# Notebook: a minibinder against an actinomycete acyl carrier protein

## The two sequences

The target was an acyl carrier protein from Actinomycetes, a member of the family that carries growing acyl chains during fatty acid and polyketide synthesis. The binder was a 94-residue helical minibinder.

Target sequence: MENLGVFETLREAIVETLPELEPADIRADDTLRDLGANSVDRMNIISETLEAQDLKVSMVEFGELRTLQEIVDLIEKKRAAAAQ

Starting binder sequence: SPEEEYKAALKKAARALLEKVAREAAKEPDGHEILIGWAALLYHFILEDRGDMTEEEIKREVEKLREALEKGSKEGASLEELVEAALKVMYKKI

Predicted starting complex, target first:
Amino acid sequence: MENLGVFETLREAIVETLPELEPADIRADDTLRDLGANSVDRMNIISETLEAQDLKVSMVEFGELRTLQEIVDLIEKKRAAAAQ
Amino acid sequence: SPEEEYKAALKKAARALLEKVAREAAKEPDGHEILIGWAALLYHFILEDRGDMTEEEIKREVEKLREALEKGSKEGASLEELVEAALKVMYKKI
Repeated sequence: MENLGVFETLREAIVETLPELEPADIRADDTLRDLGANSVDRMNIISETLEAQDLKVSMVEFGELRTLQEIVDLIEKKRAAAAQ
Repeated sequence: SPEEEYKAALKKAARALLEKVAREAAKEPDGHEILIGWAALLYHFILEDRGDMTEEEIKREVEKLREALEKGSKEGASLEELVEAALKVMYKKI
């Protein structure tokens, strides 16, 4: 299930970085690589999403994630931890 | 050539990204850990895009970079020195 807010933030960062993509074609089971993001694009997309969530966290865990849903789930986890 | 132009642009982008991360990391008490994590993630993506490495090989290479940067950090390397060390490794793989 998509998390409201975080996924939309991620989708916005994807479209900003890869403006040829239509927002409606960006789905939770996609991967950034298959959407056409190169290595730095993927870093910028994740960075922009975290900035929008006001999070400053270590990013190594994102390297093993494949889908947008997995990225969203990790960000939500970090967001919840930061709120404590 | 178009290929060499792409690689040069990617190297420039990688430098710009890590320099930005270093500037933001400098504001945090755990800034070295933050920078090292970002460098490790970027390296993982770079190695994935090569297409000639297994996941196990990628993880091993990423861990080697992380360990080298952590050692440098413990020995007093600045954030800027860590950026340069990371880019030196990454440029060889781009």

## The site

The binder sat against target helices that offered a greasy strip, chiefly V40, M43, I46, M59 and F62, edged by charged residues such as R33, R42, K56 and E64. In the starting design, helix 1 of the binder laid L10, A13 and L17 along V40 and M43. Helix 2 supplied W38, L41, L42 and F45 to the greasy strip, with E48 and D49 facing the target's arginines. On helix 3, K59 paired with the target's E64.

Every structure below was modelled and every outcome was computed from the modelled interface; nothing was measured in the laboratory. Each design carried one replacement and was compared with the working design, the best found up to that point.

## Helix 1 beside V40 and E51

The first replacement was K20F. Note: it markedly weakened predicted affinity for the target, so K20 stayed. K20 had formed a salt bridge with the target's E51, whereas F20 had no reliably placed contact. Phenylalanine cannot answer an acidic residue with charge, which probably contributed to the loss.

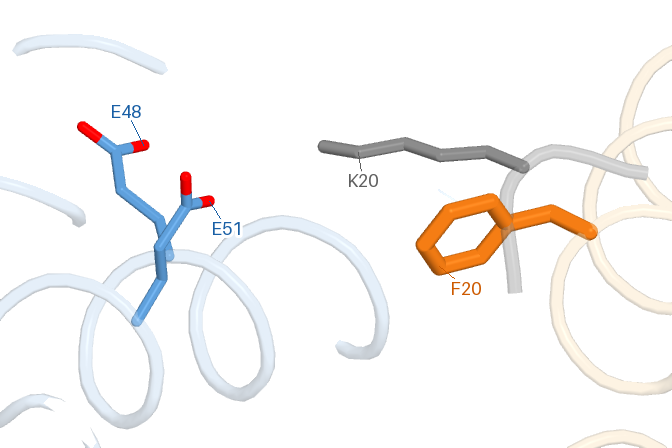
Close-up of K20F near the target's E48 and E51, with the old side chain gray, the new one orange and the target's residues blue. The close-ups each come from a single predicted structure, whose polar contacts are dashed; the text goes by what most predictions agree on, which may be fewer bonds.

Next came A14Y, also on helix 1. The guess from the model was that it left binding about unchanged, and the working design was kept. A14 had made only slight contact with the target's V40; Y14 lay against V40 and added a hydrogen bond to S39. Elsewhere, Y6 lost its hydrogen bond to N38, L10 its contact with V40 and K20 its salt bridge with E51. The new contacts may simply have offset the lost ones.

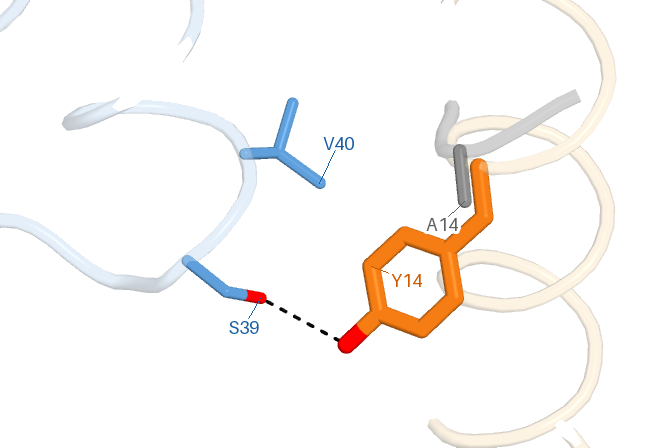
Close-up of A14Y beside the target's S39 and V40.

L10T followed, one helical turn before A14. As long as it was included, the binder was expected to underperform the working design, which therefore kept L10. The leucine had rested on the target's V40, but T10 was not confidently positioned against anything. Threonine is smaller and more polar, so it probably covered the greasy valine less well.

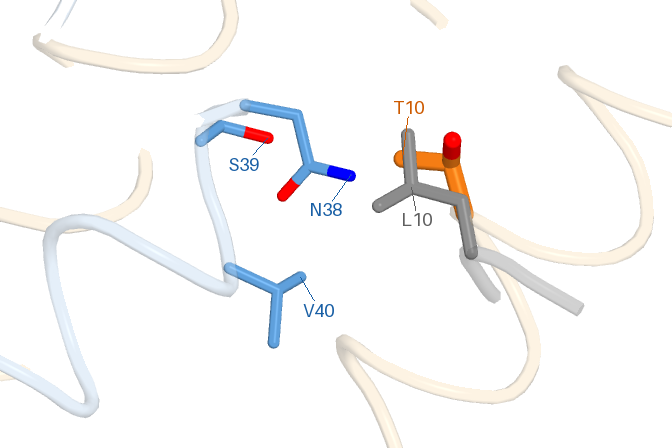
Close-up of L10T near the target's N38, S39 and V40.

## Helix 2 across the greasy strip

F45M moved the work to the middle of helix 2. For this variant, predicted affinity relative to the working design fell far, and F45 was retained. The phenylalanine had touched the target's S39, R42, M43 and I46, a broad set of neighbors for one side chain. M45 held none of them with confidence. Methionine is greasy but lacks a flat aromatic ring, which may be what this spot rewarded.

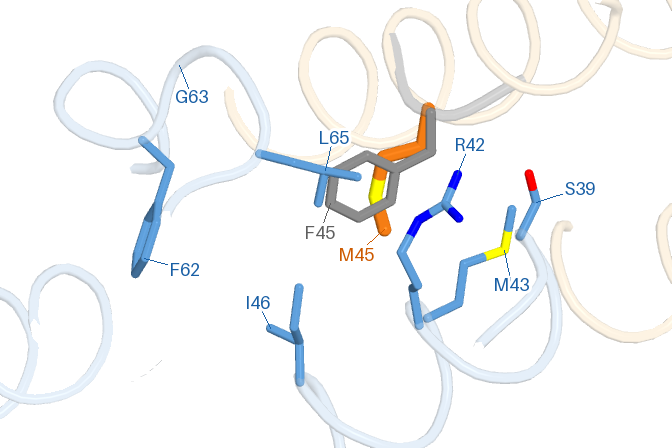
Close-up of F45M among target residues including S39, R42, M43 and I46.

E48H lay one turn further along helix 2. The affinity it conferred was predicted to trail that of the working design, so E48 remained. E48 had used its side chain for a salt bridge with the target's R42 and its backbone for a hydrogen bond to R33. Neither was seen with confidence for H48. Histidine lacks glutamate's negative charge, a likely handicap beside arginines.

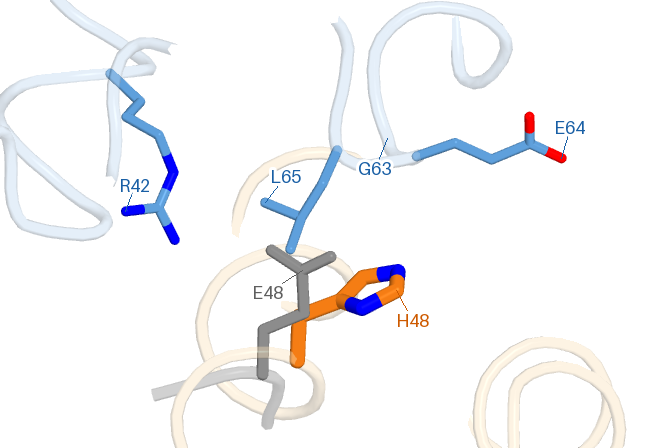
Close-up of E48H near target residues including R42, G63 and E64.

L41E put an acid on the greasy face of helix 2. Note: predicted affinity for the target dropped sharply, and the replacement was not carried forward. L41 had nestled against the target's M43 and F62, and E41 had no dependable contact there. A charged side chain is poorly suited to a greasy surface, which probably explains much of the drop.

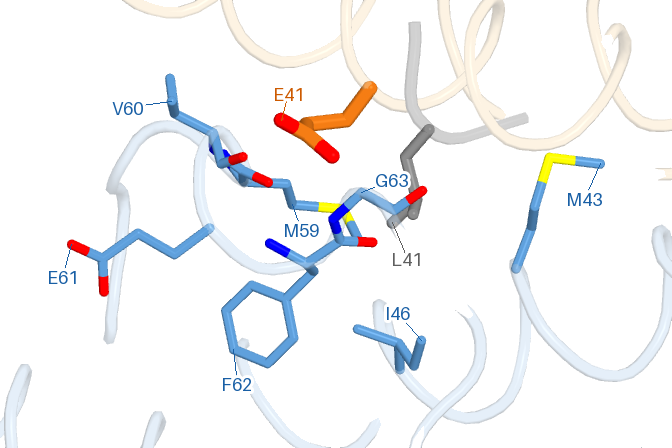
Close-up of L41E near target residues including M43, M59 and F62.

F45L returned to the phenylalanine. The guess from the model was that it weakened binding greatly, and F45 stayed in place. As with methionine, the contacts to the target's S39, R42, M43 and I46 were no longer resolved with confidence. Leucine is greasy too, but smaller than phenylalanine and not aromatic, so greasiness alone did not appear to be enough here.

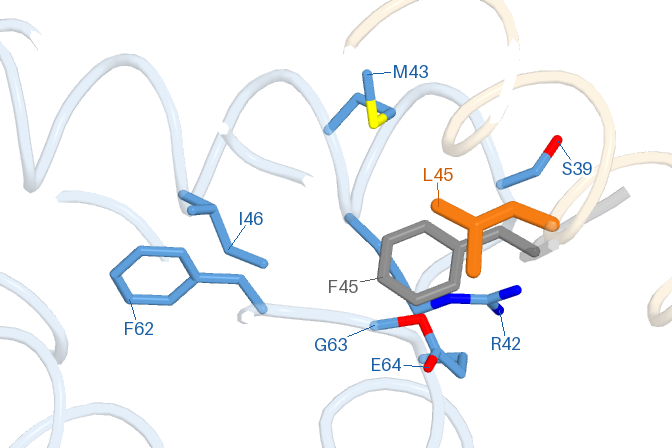
Close-up of F45L among target residues including S39, R42, M43 and I46.

H44Y changed the neighboring position, at the target's G63. As long as it was included, the binder was expected to track the working design closely, so H44 was kept. The histidine side chain had hydrogen-bonded to the backbone of G63 and rested against that residue. Y44 kept the contact but not the hydrogen bond, while the binder's E55 gained a salt bridge with the target's R66. That gain may have made up for the missing bond.

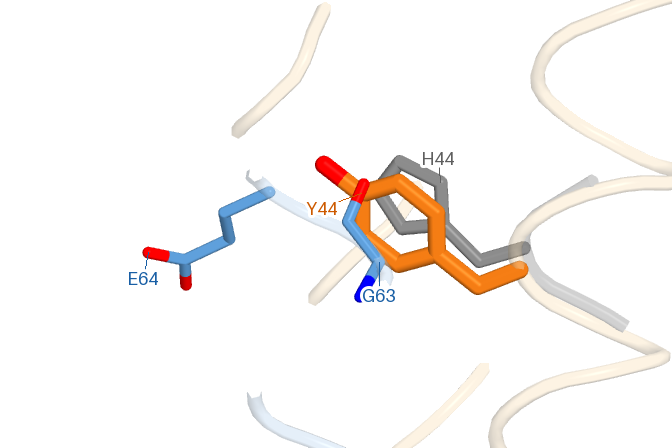
Close-up of H44Y at the target's G63 and E64.

L41W tested a large aromatic at position 41. For this variant, predicted affinity fell far below that of the working design, and L41 was retained. Leucine's contacts with the target's M43 and F62 gave way to an uncertain placement for W41. Tryptophan is greasy but much bulkier, so size was probably the difficulty.

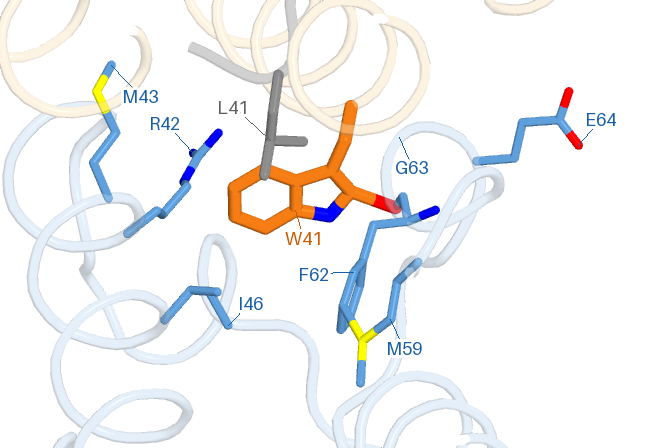
Close-up of L41W near target residues including M43, M59 and F62.

W38Y came near the start of helix 2. The affinity it conferred was predicted to exceed that of the working design by a wide margin, and the design carrying Y38 became the working design. W38 had touched the target's M43, S47, L50 and M59; Y38 touched only M43 and M59, and Y6 lost its hydrogen bond to N38. Fewer contacts do not explain a large gain. Tyrosine is smaller yet still aromatic, so a less crowded fit is one possibility.

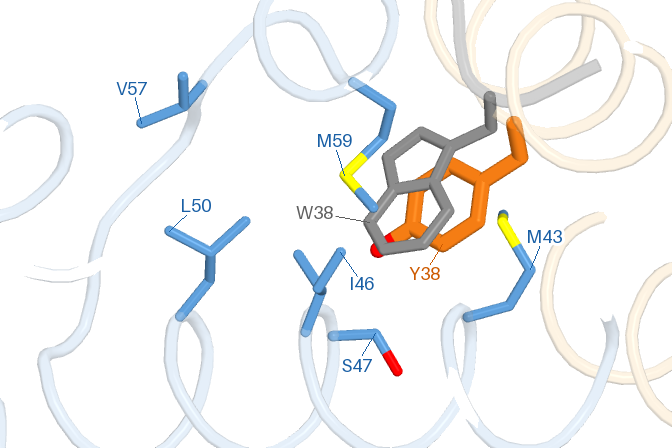
Close-up of W38Y near target residues including M43, S47, L50 and M59.

## V40 and its neighbors

L10I, made with Y38 in place, revisited helix 1. Note: it left predicted affinity for the target about as it was, and L10 stayed. The leucine had sat on the target's V40, while I10 leaned on N38 instead. Isoleucine matches leucine in size and greasiness, which may be why the shift cost little.

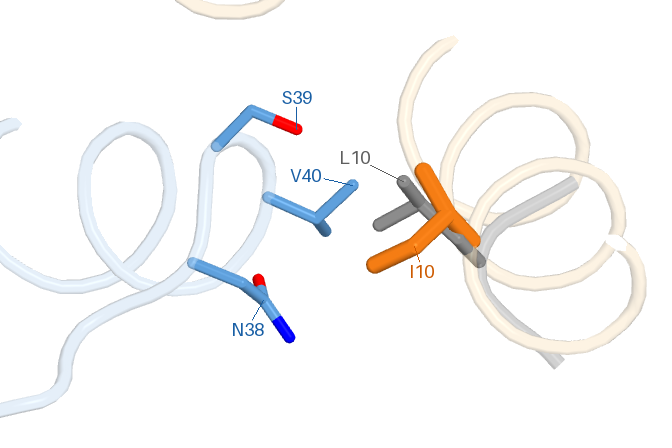
Close-up of L10I near the target's N38, S39 and V40.

A14L enlarged the alanine again, this time without a hydroxyl. The guess from the model was that binding was about unchanged, so A14 was kept. L14 settled on the target's V40, but the binder's L10 and L42 both lost their contacts with that same valine. The new side chain seemed to replace existing coverage rather than extend it. E55 also no longer sat close to the like-charged E64.

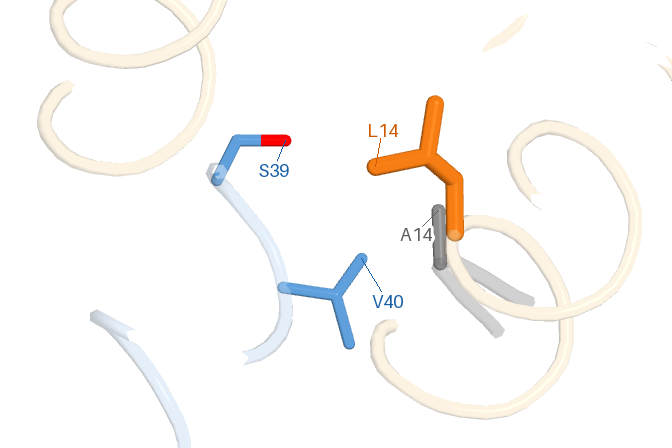
Close-up of A14L beside the target's S39 and V40.

## The arginines and the methionines

E48P placed a proline within helix 2. As long as it was included, the binder was expected to fall far short of the working design, and E48 remained. The salt bridge with the target's R42 and the backbone hydrogen bond to R33 were both missing from any confident placement. Proline has no charge and tends to disrupt helices, so it may have cost the binder both ways.

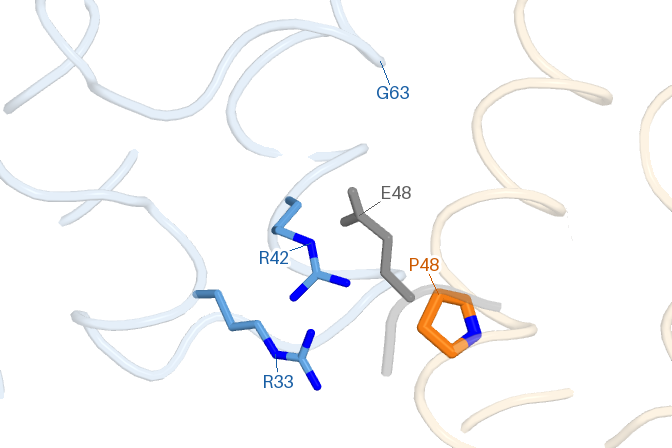
Close-up of E48P near the target's R33, R42 and G63.

Y38R tried a charge at position 38. For this variant, predicted affinity relative to the working design fell far, and Y38 stayed. The change was hard to see in the contacts: R38 still lay against the target's M43 and M59, as Y38 had. The likely difference was in kind, because arginine brings a positive charge to greasy methionines where tyrosine brings an aromatic ring.

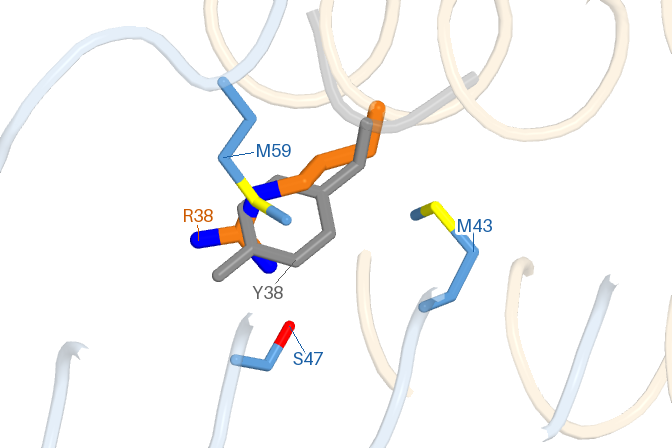
Close-up of Y38R near the target's M43, S47 and M59.

## The far end, and G63

K93M fell on helix 4, near the end of the chain. The affinity it conferred was predicted to equal, more or less, that of the working design, which kept K93. Neither side chain had a steady contact with the target, so a flat result was unsurprising.

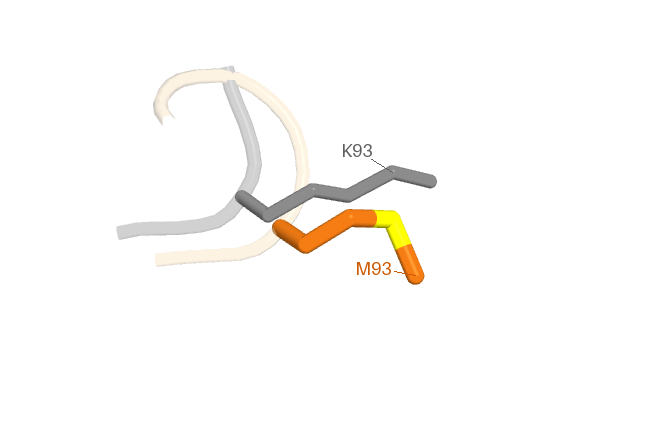
Close-up of K93M, where no target residue is close enough to be drawn.

H44R returned to the target's G63. Note: it improved predicted affinity for the target, and the design carrying both Y38 and R44 became the working design. R44 kept what H44 had, a side-chain hydrogen bond to the backbone of G63 and contact with that residue, so the listed contacts do not account for the gain. Arginine's positive charge near the acidic E64 may have helped.

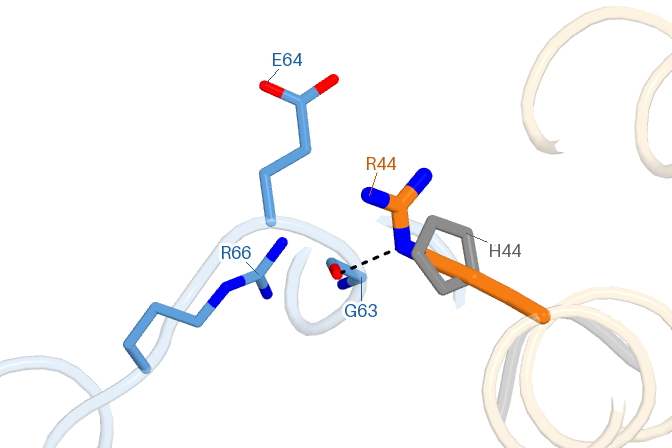
Close-up of H44R near the target's G63, E64 and R66.

## The finished interface

The best design overall combined W38Y and H44R, and was predicted to bind far better than the starting design. Its modelled interface was confident. Besides the contacts already described, E28 and D30 in a binder loop formed salt bridges with the target's K56.

Final binder sequence: SPEEEYKAALKKAARALLEKVAREAAKEPDGHEILIGYAALLYRFILEDRGDMTEEEIKREVEKLREALEKGSKEGASLEELVEAALKVMYKKI

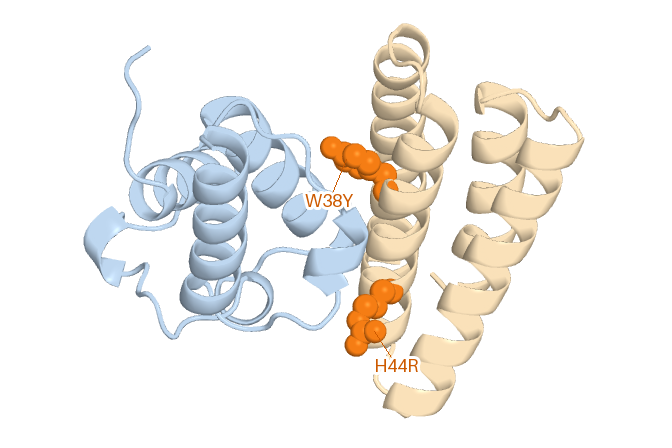
The whole final complex, with the target pale blue, the binder pale orange and the side chains that differ from the start shown as orange spheres.

## What this target wants from a binder

The predictions favor a greasy, well-fitted helix 2 over the target's M43, M59 and F62. Position 45 wanted phenylalanine; methionine and leucine both fell far short. Position 41 wanted leucine, neither charged nor as bulky as tryptophan. Position 38 favored tyrosine over tryptophan, and arginine there was costly.

Around that core, charge mattered. Position 48 favored glutamate facing R42, with histidine worse and proline worse still. Position 44 favored arginine at G63, while histidine and tyrosine were about level with each other. On helix 1, position 20 favored lysine over phenylalanine, although the A14Y design lost the salt bridge to E51 without a clear penalty, so that bridge may not be the whole story.

Near V40, position 10 accepted leucine or isoleucine but not threonine, and position 14 tolerated alanine, tyrosine or leucine without clear gain. Position 93 had little influence. D49, facing R33 and R42, and K59, facing E64, fit the same charge pattern but were never varied, so their value remains an inference. What to avoid is clearest in the center: charge on the greasy strip, excess bulk at position 41, and loss of the aromatic ring at position 45.